# Mutating a nanobody against a BEN domain-containing protein

The target was a BEN domain-containing protein from Strongylidae.

Target sequence: MTGKETSNEYVEYDTSDEIDTKTGIVAGDTDNEVIKRLTAIETKLSVMEERLSRVEHMEEMLAEILRRLPATDTGEIRYTHTSPEFVAQLRTLKGSNVTQFALDLEAEIYKDDASELDLPVERRLKTKDKVIFLRQCVNEYYSVPQHLKEATWKRVREALDSRVRRLRKRVRDVQGNPSSQSNLPDGLNF

Starting nanobody, numbered sequentially along the chain: EVQLVESGGGLVQAGGSLRLSCAASGSISNILTRRWYRQAPGKQRELVASIFSSGSKIYVDSVKGRFTISRDNAENTLYLQMNSLKPEDTAVYYCWDLLFGPGSSSYWGQGTQVTVSS

Computed backbone of the complex, before any changes:
């Protein structure tokens, strides 16, 4: 509360001096009043357009920020891309190796749509549900305590992204220089 | 980019064995996961066995101990050894590969029929 917000008082439209009864209005005066009101409306629309433009820019910035924030995994796991039995089998096979568990589970959940599998995890905008599921499975199947969930996910994400970087380089090398292609083992060198 | 061709299906008596093969051709340096699926008449296609690039193997419960998935990376061939076959194993068996790369894709073979008579 300003106590004195006087700035708008200084801009005053006074086109109807002493016309309280509004009798005998001349057509020229009416046209001038209409023009003033149309101009005011146009000014307000321009301000609204600029505000909308700023809102749209803020929405783009917020979308970028949300894309870069780690996902929250407080919900119950929903098994839409694989079965609980599959994940349990994989957990057993990998033992304490959470990064290998995550790498193989990633391949499973992308079996139906692998289009974003070659992107860094944080850039997978179409398959965020798969990334959330992967994080939920890591936390649940490895009983990750709350205070370690971010650190564990950072390790897992780096392992996933490292595979993406190695594979992207290998694909570039094959496409740019096919004669340099070697018969690499299937394992860790994708 | 990758073509998958299954072979080794056929008619076999209950208790018998078959070995399915899946030959992969084309660019194979980026295969991430390989699998066998099957589809019985009137049913949805189901996973039978999976082998990951790590060498880990996963089986559906109904085939554990009877089926073995394996691969020969030098020949780009995936195998399914099926022992102690039962009539409920009757299905078309499909080979499936997941590739990793730009526009990553999965590829299916055409299928091979396995019929187990009682």
């Amino acid at each position: 509360m300003t106590g004195k917000e006087t700035s708008n008082e200084y801009v005053e439209y006074d086109t109807s001096d002493e016309i309280d009864t509004k009798t005998g209005i001349v057509a020229g005066d009416t046209d001038n009043e209409v023009i003033k009101r149309l101009t005011a409306i146009e000014t307000k629309l321009s301000v609204m357009e600029e505000r909308l433009s700023r809102v749209e820019h803020m929405e783009e910035m917020l979308a970028e920020i949300l894309r870069r924030l780690p996902a929250t995994d407080t919900g119950e796991i929903r098994y839409t891309h694989t079965s609980p039995e599959f994940v349990a089998q994989l957990r057993t096979l990998k033992g304490s190796n959470v990064t290998q568990f995550a790498l193989d589970l990633e391949a499973e959940i992308y079996k139906d749509d692998a289009s974003e599998l070659d992107l860094p995890v944080e850039r997978r905008l179409k398959t965020k549900d798969k990334v959330i599921f992967l994080r939920q499975c890591v936390n649940e199947y490895y009983s990750v305590p709350q205070h370690l969930k971010e650190a564990t996910w950072k390790r897992v994400r780096e392992a996933l992204d490292s595979r993406v970087r190695r594979l992207r380089k290998r694909v570039r090398d094959v496409q740019g220089n096919p004669s340099s292609q070697s018969n690499l083992p299937d394992g860790l060198n994708f | 980019e990758v073509q998958l061709v299954e072979s080794g299906g056929g008619l076999v008596q209950a208790g018998g064995s078959l070995r399915l093969s899946c030959a992969a051709s084309g660019s194979i340096s980026n295969i991430l996961t390989r699998r066998w699926y099957r589809q019985a008449p009137g049913k949805q296609r189901e996973l039978v066995a999976s082998i990951f690039s790590s060498g880990s193997k996963i089986y559906v419960d109904s085939v554990k101990g009877r089926f073995t998935i394996s691969r020969d990376n030098a020949e780009n061939t995936l195998y399914l050894q099926m022992n102690s076959l039962k009539p409920e194993d009757t299905a078309v068996y499909y080979c499936w590969d997941l590739l990793f790369g730009p526009g990553s894709s999965s590829y299916w073979g055409q299928g091979t029929q396995v019929t187990v008579s009682s």

All structures and binding changes here are computational predictions, not observations.

## The CDR2 face

The first design paired S53Q with S56E. Binder Ser53 had grazed the target's tail, and Ser56 had hydrogen-bonded to target Lys94. Computed against the starting nanobody, the pair was strongly negative for binding. No reliable pose emerged. Glutamate can pair with lysine, but nearby target Asp104 may have repelled it, or either longer side chain may not have fit.

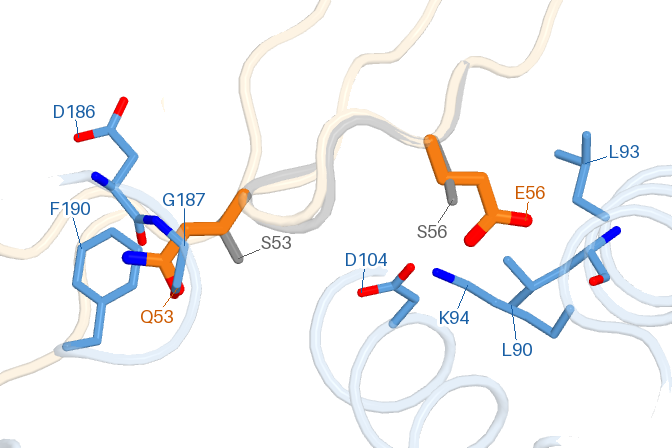
S53Q and S56E overlaid on the starting pose near target Lys94 and Asp104, with old side chains gray, new ones orange and target residues blue. Throughout, dashed lines are the polar contacts of just the one model drawn; the text counts only contacts that most of the models share.

I58L altered a binder residue nestled against target Phe86, Gln89, Leu90 and Leu93. The modeled complex suggested that it greatly loosened binding, and the nanobody's placement became uncertain. Leucine is similarly hydrophobic but branches farther from the backbone, so this patch probably selects for shape.

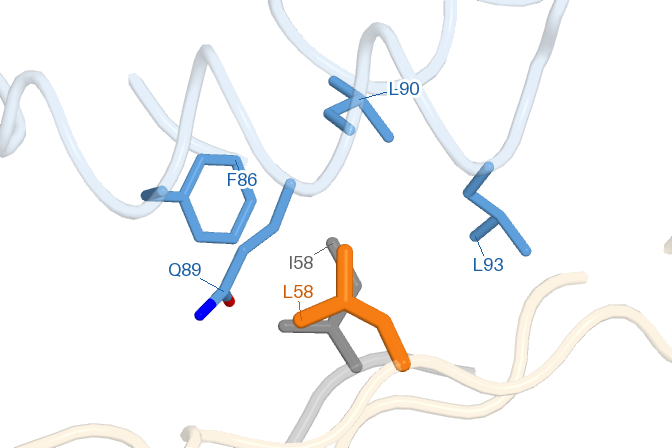
I58L beside target Phe86, Gln89, Leu90 and Leu93.

## CDR3 and neighboring positions

Next came L32N and F100S. Binder Leu32 had rested on target Arg163, and Phe100 on target Leu117, Asp118, Val164 and Leu167. Swapped into the running best, still the starting sequence, they severely impaired predicted binding. The pose was unresolved, plausibly because smaller polar residues could not replace the lost nonpolar packing.

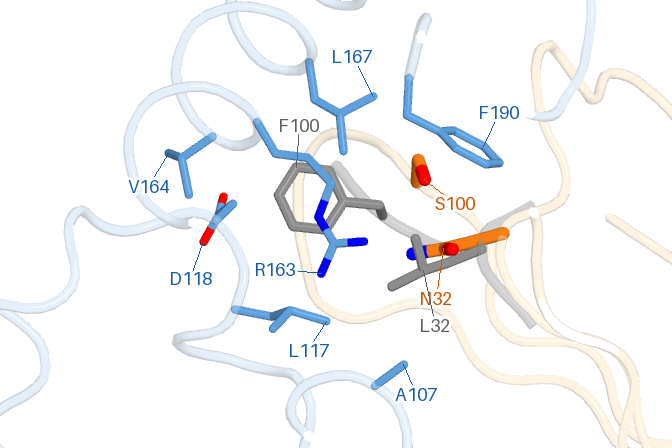
L32N and F100S overlaid on the starting pose near target Leu117, Arg163, Val164 and Leu167.

L98N and G101T changed the binder's contact with target Ala107 and a glycine that skimmed target Asp118 and Leu167. The computed effect was strongly negative, with no dependable pose. Asparagine may have suited the nonpolar surface poorly, or threonine may have strained the loop.

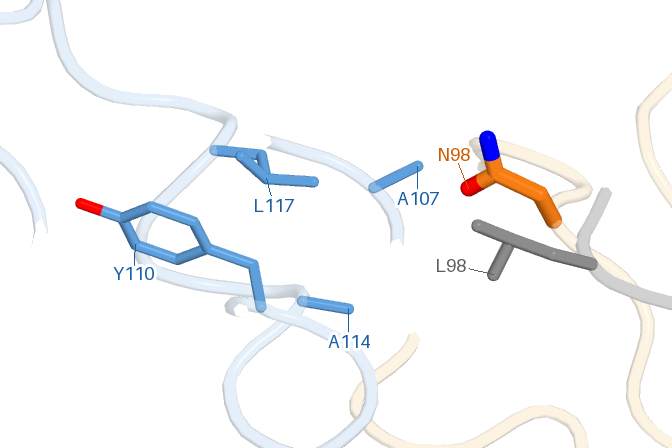
L98N beside target Ala107, Tyr110, Ala114 and Leu117.

F100I replaced the binder's ring near target Val164 and Leu167, while S104Q lengthened a residue lying on target Ala114. The model suggested much looser binding and settled on no clear arrangement. Hydrophobicity alone may not suffice at position 100, although glutamine could equally have crowded its site.

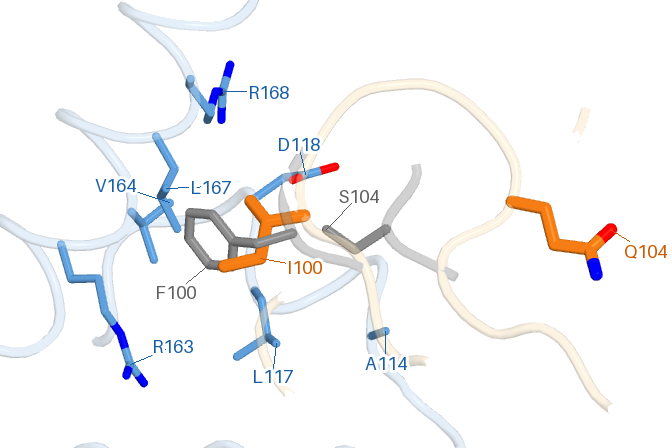
F100I and S104Q among target Ala114, Asp118, Val164 and Leu167.

L99I and S106A involved little direct contact: binder Leu99 had no steady partner, and Ser106 only brushed target Lys111. Swapped in, they boosted predicted binding and became the running best. Neither position gained contacts, but the backbone of binder Gly103 now hydrogen-bonded to target Asp118, perhaps because the loop had shifted.

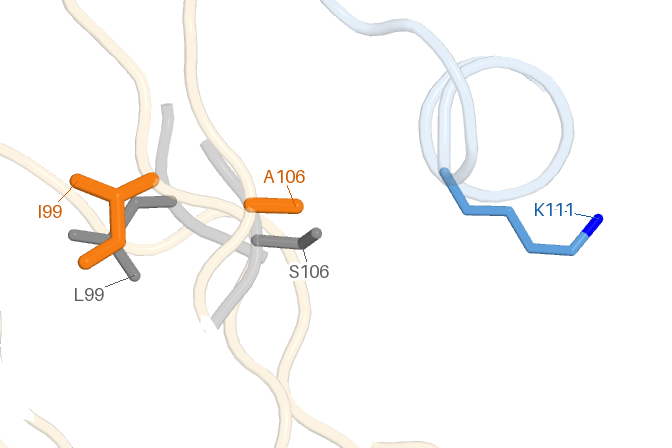
L99I and S106A, shown with target Lys111.

The following design combined K57I, at a binder position grazing target Leu93, with G103P, at the glycine bonded to target Asp118. Computed against the running best, it was positive for binding, and both mutations were kept. Ile57 still only grazed target Leu93, while Pro103 lost the hydrogen bond. The contacts did not explain the gain, though proline may have stiffened the loop in a useful shape.

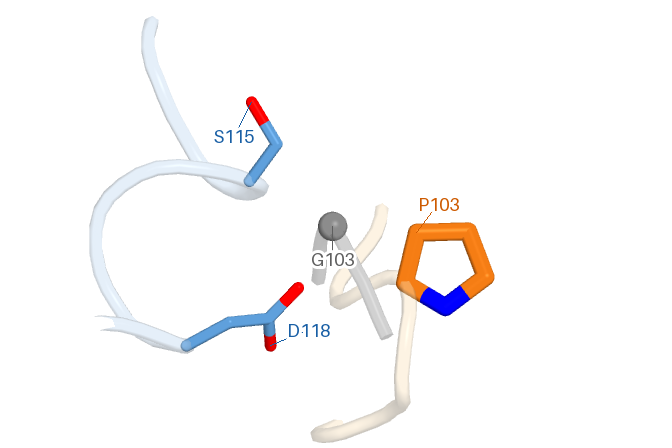
G103P near target Ser115 and Asp118.

L32F and S104L enlarged two binder residues. Leu32 now lightly touched target Leu117 and Leu167, while Ser104 packed on target Ala114 and hydrogen-bonded with target Ser115 and Asp118. Modeling suggested far looser binding, without a credible pose. Leucine lacks serine's hydroxyl, and either added bulk could have caused crowding.

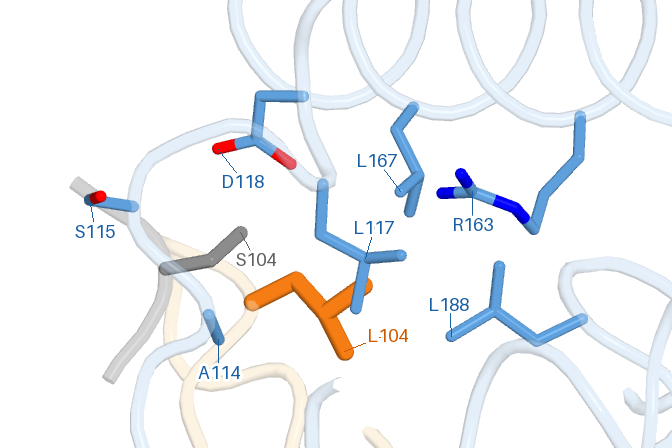
S104L beside target Ala114, Ser115, Leu117 and Asp118.

I99L restored leucine at a binder position without steady contacts, and G101A added a methyl where glycine skimmed target Asp118 and Val171. Swapped in, they did not appreciably alter predicted binding and were not kept. Ala101 brushed target Asp118 and Leu167, and binder Leu32 regained its packing on target Arg163. Both conservative changes appeared tolerable, unless their effects canceled.

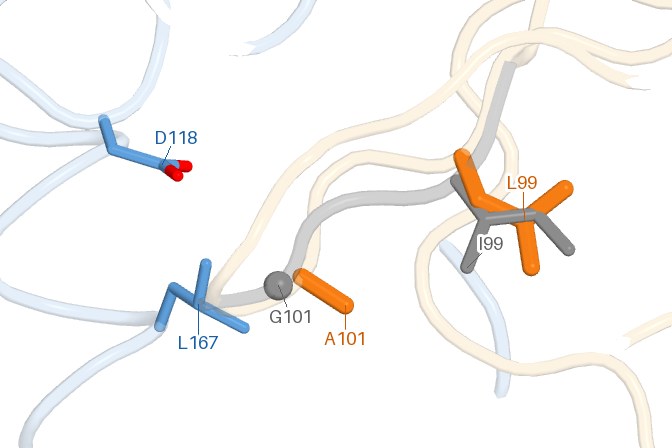
I99L and G101A with target Asp118 and Leu167.

Y59Q changed a binder residue whose backbone bonded to target Gln89, and L98Y changed one packed against target Ala107, Ala114 and Leu117. The computed result was strongly negative, and no trustworthy pose remained. Tyrosine may have been too large at position 98, or the lost ring at 59 may have supported CDR2.

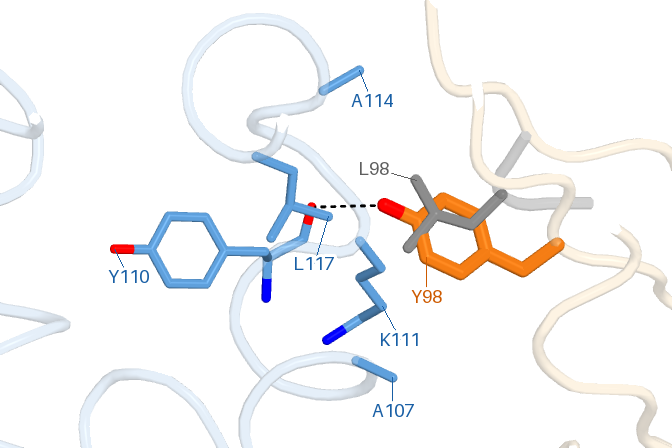
L98Y among target Ala107, Tyr110, Ala114 and Leu117.

P103G and S105T altered binder residues in light contact with target Asp118 and Ala114, respectively. The modeled complex suggested looser binding than the running best. Gly103 recovered its backbone bond to target Asp118 and Thr105 remained peripheral, while binder Leu47 lost its packing on target Phe86. Loop rigidity may have mattered more than that bond, though proline was never tested alone.

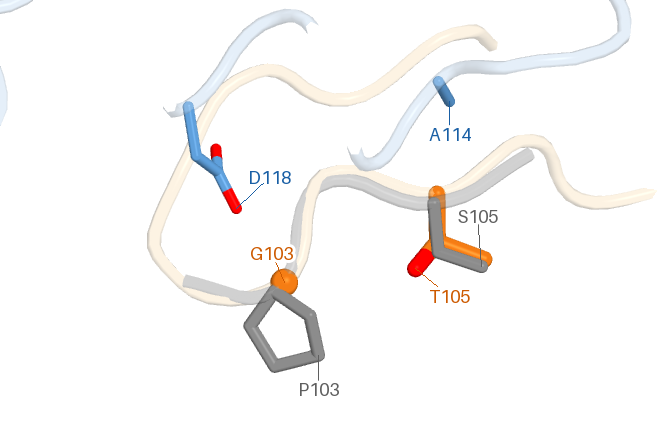
P103G and S105T near target Ala114 and Asp118.

P102G removed a binder proline grazing target Asp118, and S104P replaced the serine bonded to target Ser115 and Asp118. Together they severely impaired predicted binding. Gly102 brushed target Arg168 and Val171, and Pro104 packed on target Leu117 and Asp118 without serine's hydrogen bonds. Binder Ser54 also lost its bond to target Asp104, and Leu98 its packing on target Ala114. Moving the proline probably reshaped the loop.

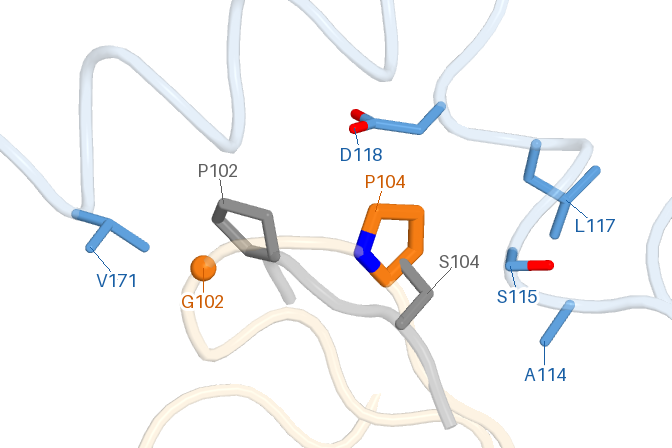
P102G and S104P with target Ala114, Ser115, Asp118 and Val171.

## The aromatic contacts and the CDR3 turn

F52H changed the binder ring lying on target Phe86, Asp104 and Ala107. Computed against the running best, it was strongly negative for binding. His52 only grazed target Gln100, Leu103 and Asp104, and CDR1 contacts rearranged, costing binder Asn30 its hydrogen bond to target Arg170. The smaller, more polar ring apparently could not hold this patch.

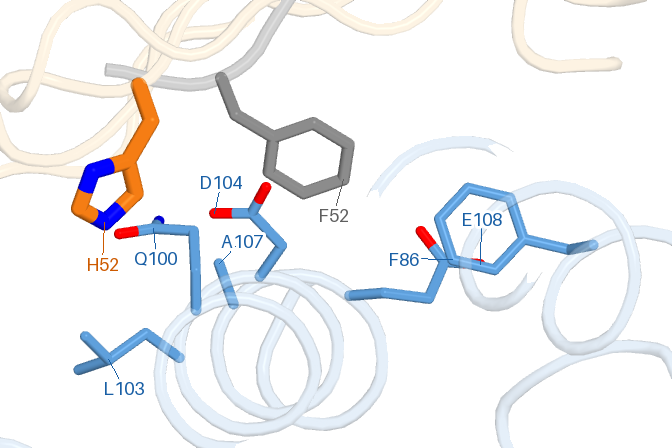
F52H near target Phe86, Gln100, Asp104 and Ala107.

F100Y added a hydroxyl to the binder ring then packed on target Val164, Leu167 and Arg168. The model suggested essentially unchanged binding, and phenylalanine stayed. Tyr100 kept the first two contacts but not the third, consistent with the ring doing most of the work.

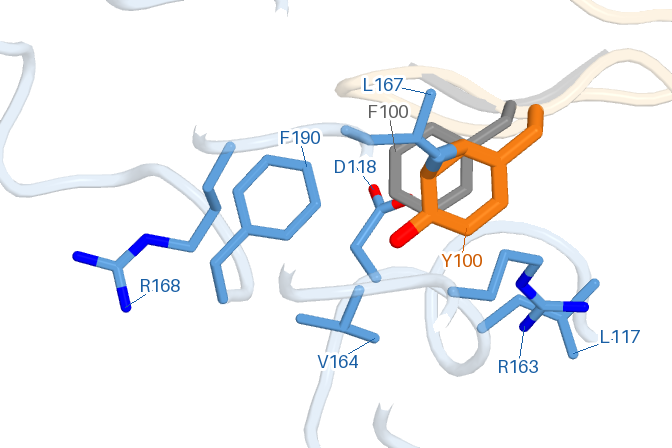
F100Y beside target Val164, Leu167 and Arg168.

G101P replaced the binder glycine skimming target Asp118 and Val171. Swapped in, it severely impaired predicted binding and left no convincing pose. Since alanine had appeared tolerable here, proline's backbone restriction or ring bulk was the likelier problem.

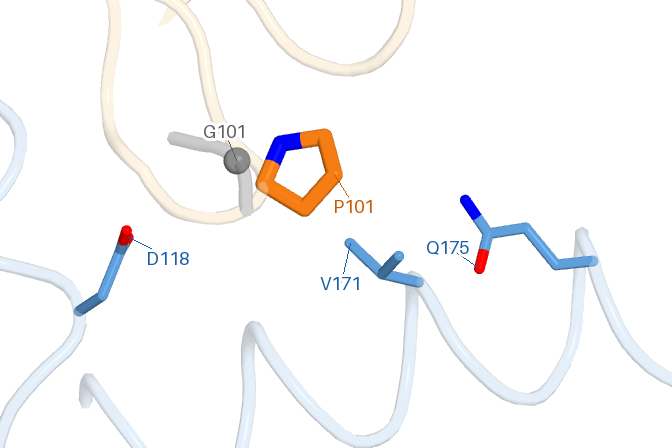
G101P overlaid on the earlier pose near target Asp118, Val171 and Gln175.

## Around target Ala114 and Ala107

S105K lengthened a binder residue that just reached target Ala114. The computed effect was positive, making this the running best. Lys105 remained peripheral, but binder Leu32 packed on target Arg163 and Phe100 on target Asp118. Meanwhile, binder Leu98 lost its packing on target Ala114, and Ser104 its backbone bond with target Ser115. Lysine formed no salt bridge, so its benefit was probably indirect, perhaps through attraction to the acidic target loop.

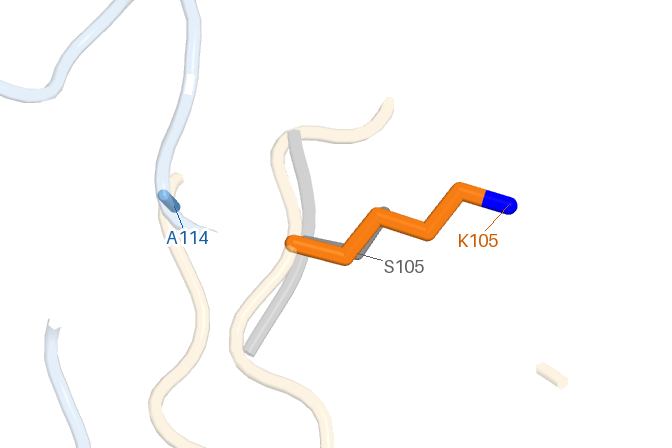
S105K beside target Ala114.

T33L changed a CDR1 threonine in marginal contact with target Ala107. The modeled complex suggested tighter binding, and the mutation was kept. Leu33 packed against that alanine, and binder Ser56 gained a hydrogen bond to target Asp104. The longer nonpolar side chain likely filled space that threonine had left open.

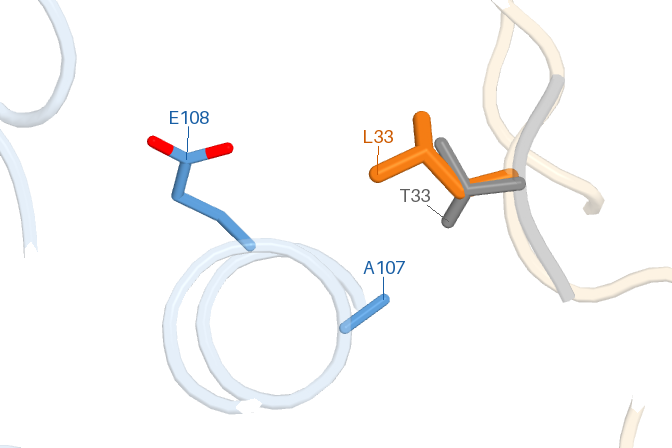
T33L beside target Ala107 and Glu108.

## The interface as a whole

That design was the overall best, carrying T33L, K57I, L99I, G103P, S105K and S106A. It had a confidently modeled interface and far better predicted binding than the start.

Final nanobody: EVQLVESGGGLVQAGGSLRLSCAASGSISNILLRRWYRQAPGKQRELVASIFSSGSIIYVDSVKGRFTISRDNAENTLYLQMNSLKPEDTAVYYCWDLIFGPPSKAYWGQGTQVTVSS

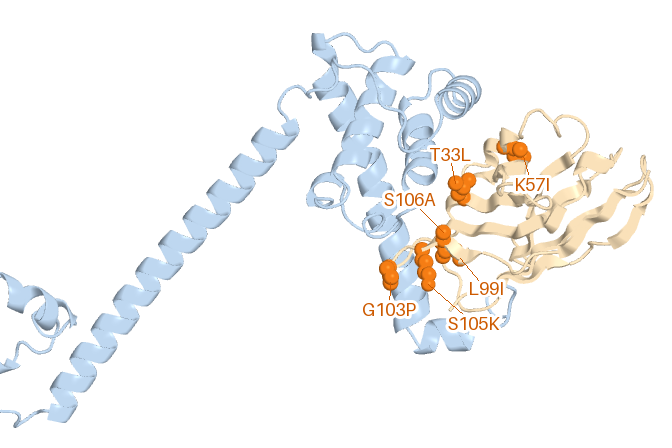
The final complex, with the target pale blue, the binder pale orange and side chains differing from the start as orange spheres.

The predictions favored well-fitted nonpolar side chains on the target's helices: binder Phe52 and Ile58 over target Phe86 and Leu90, binder Leu33 and Leu98 on target Ala107, and phenylalanine or tyrosine at binder position 100 against target Val164 and Leu167.

Polar contacts accompanied this packing. Binder Ser54 and Ser56 bonded to target Lys94 and Asp104, and binder Asn30 to target Arg170. Binder Arg35, never mutated, formed a salt bridge with target Glu108. In CDR3, the predictions favored a small residue at 101, prolines at 102 and 103, serine at 104 and lysine at 105, although much of that evidence came from paired mutations.

The clearest mutations to avoid were F52H, I58L and G101P, each predicted to be very costly alone. Every pair that replaced binder Leu32, Leu98 or Ser104 also fared badly. Overall, the predictions favored preserving the close-fitting core and varying the lightly engaged positions around it.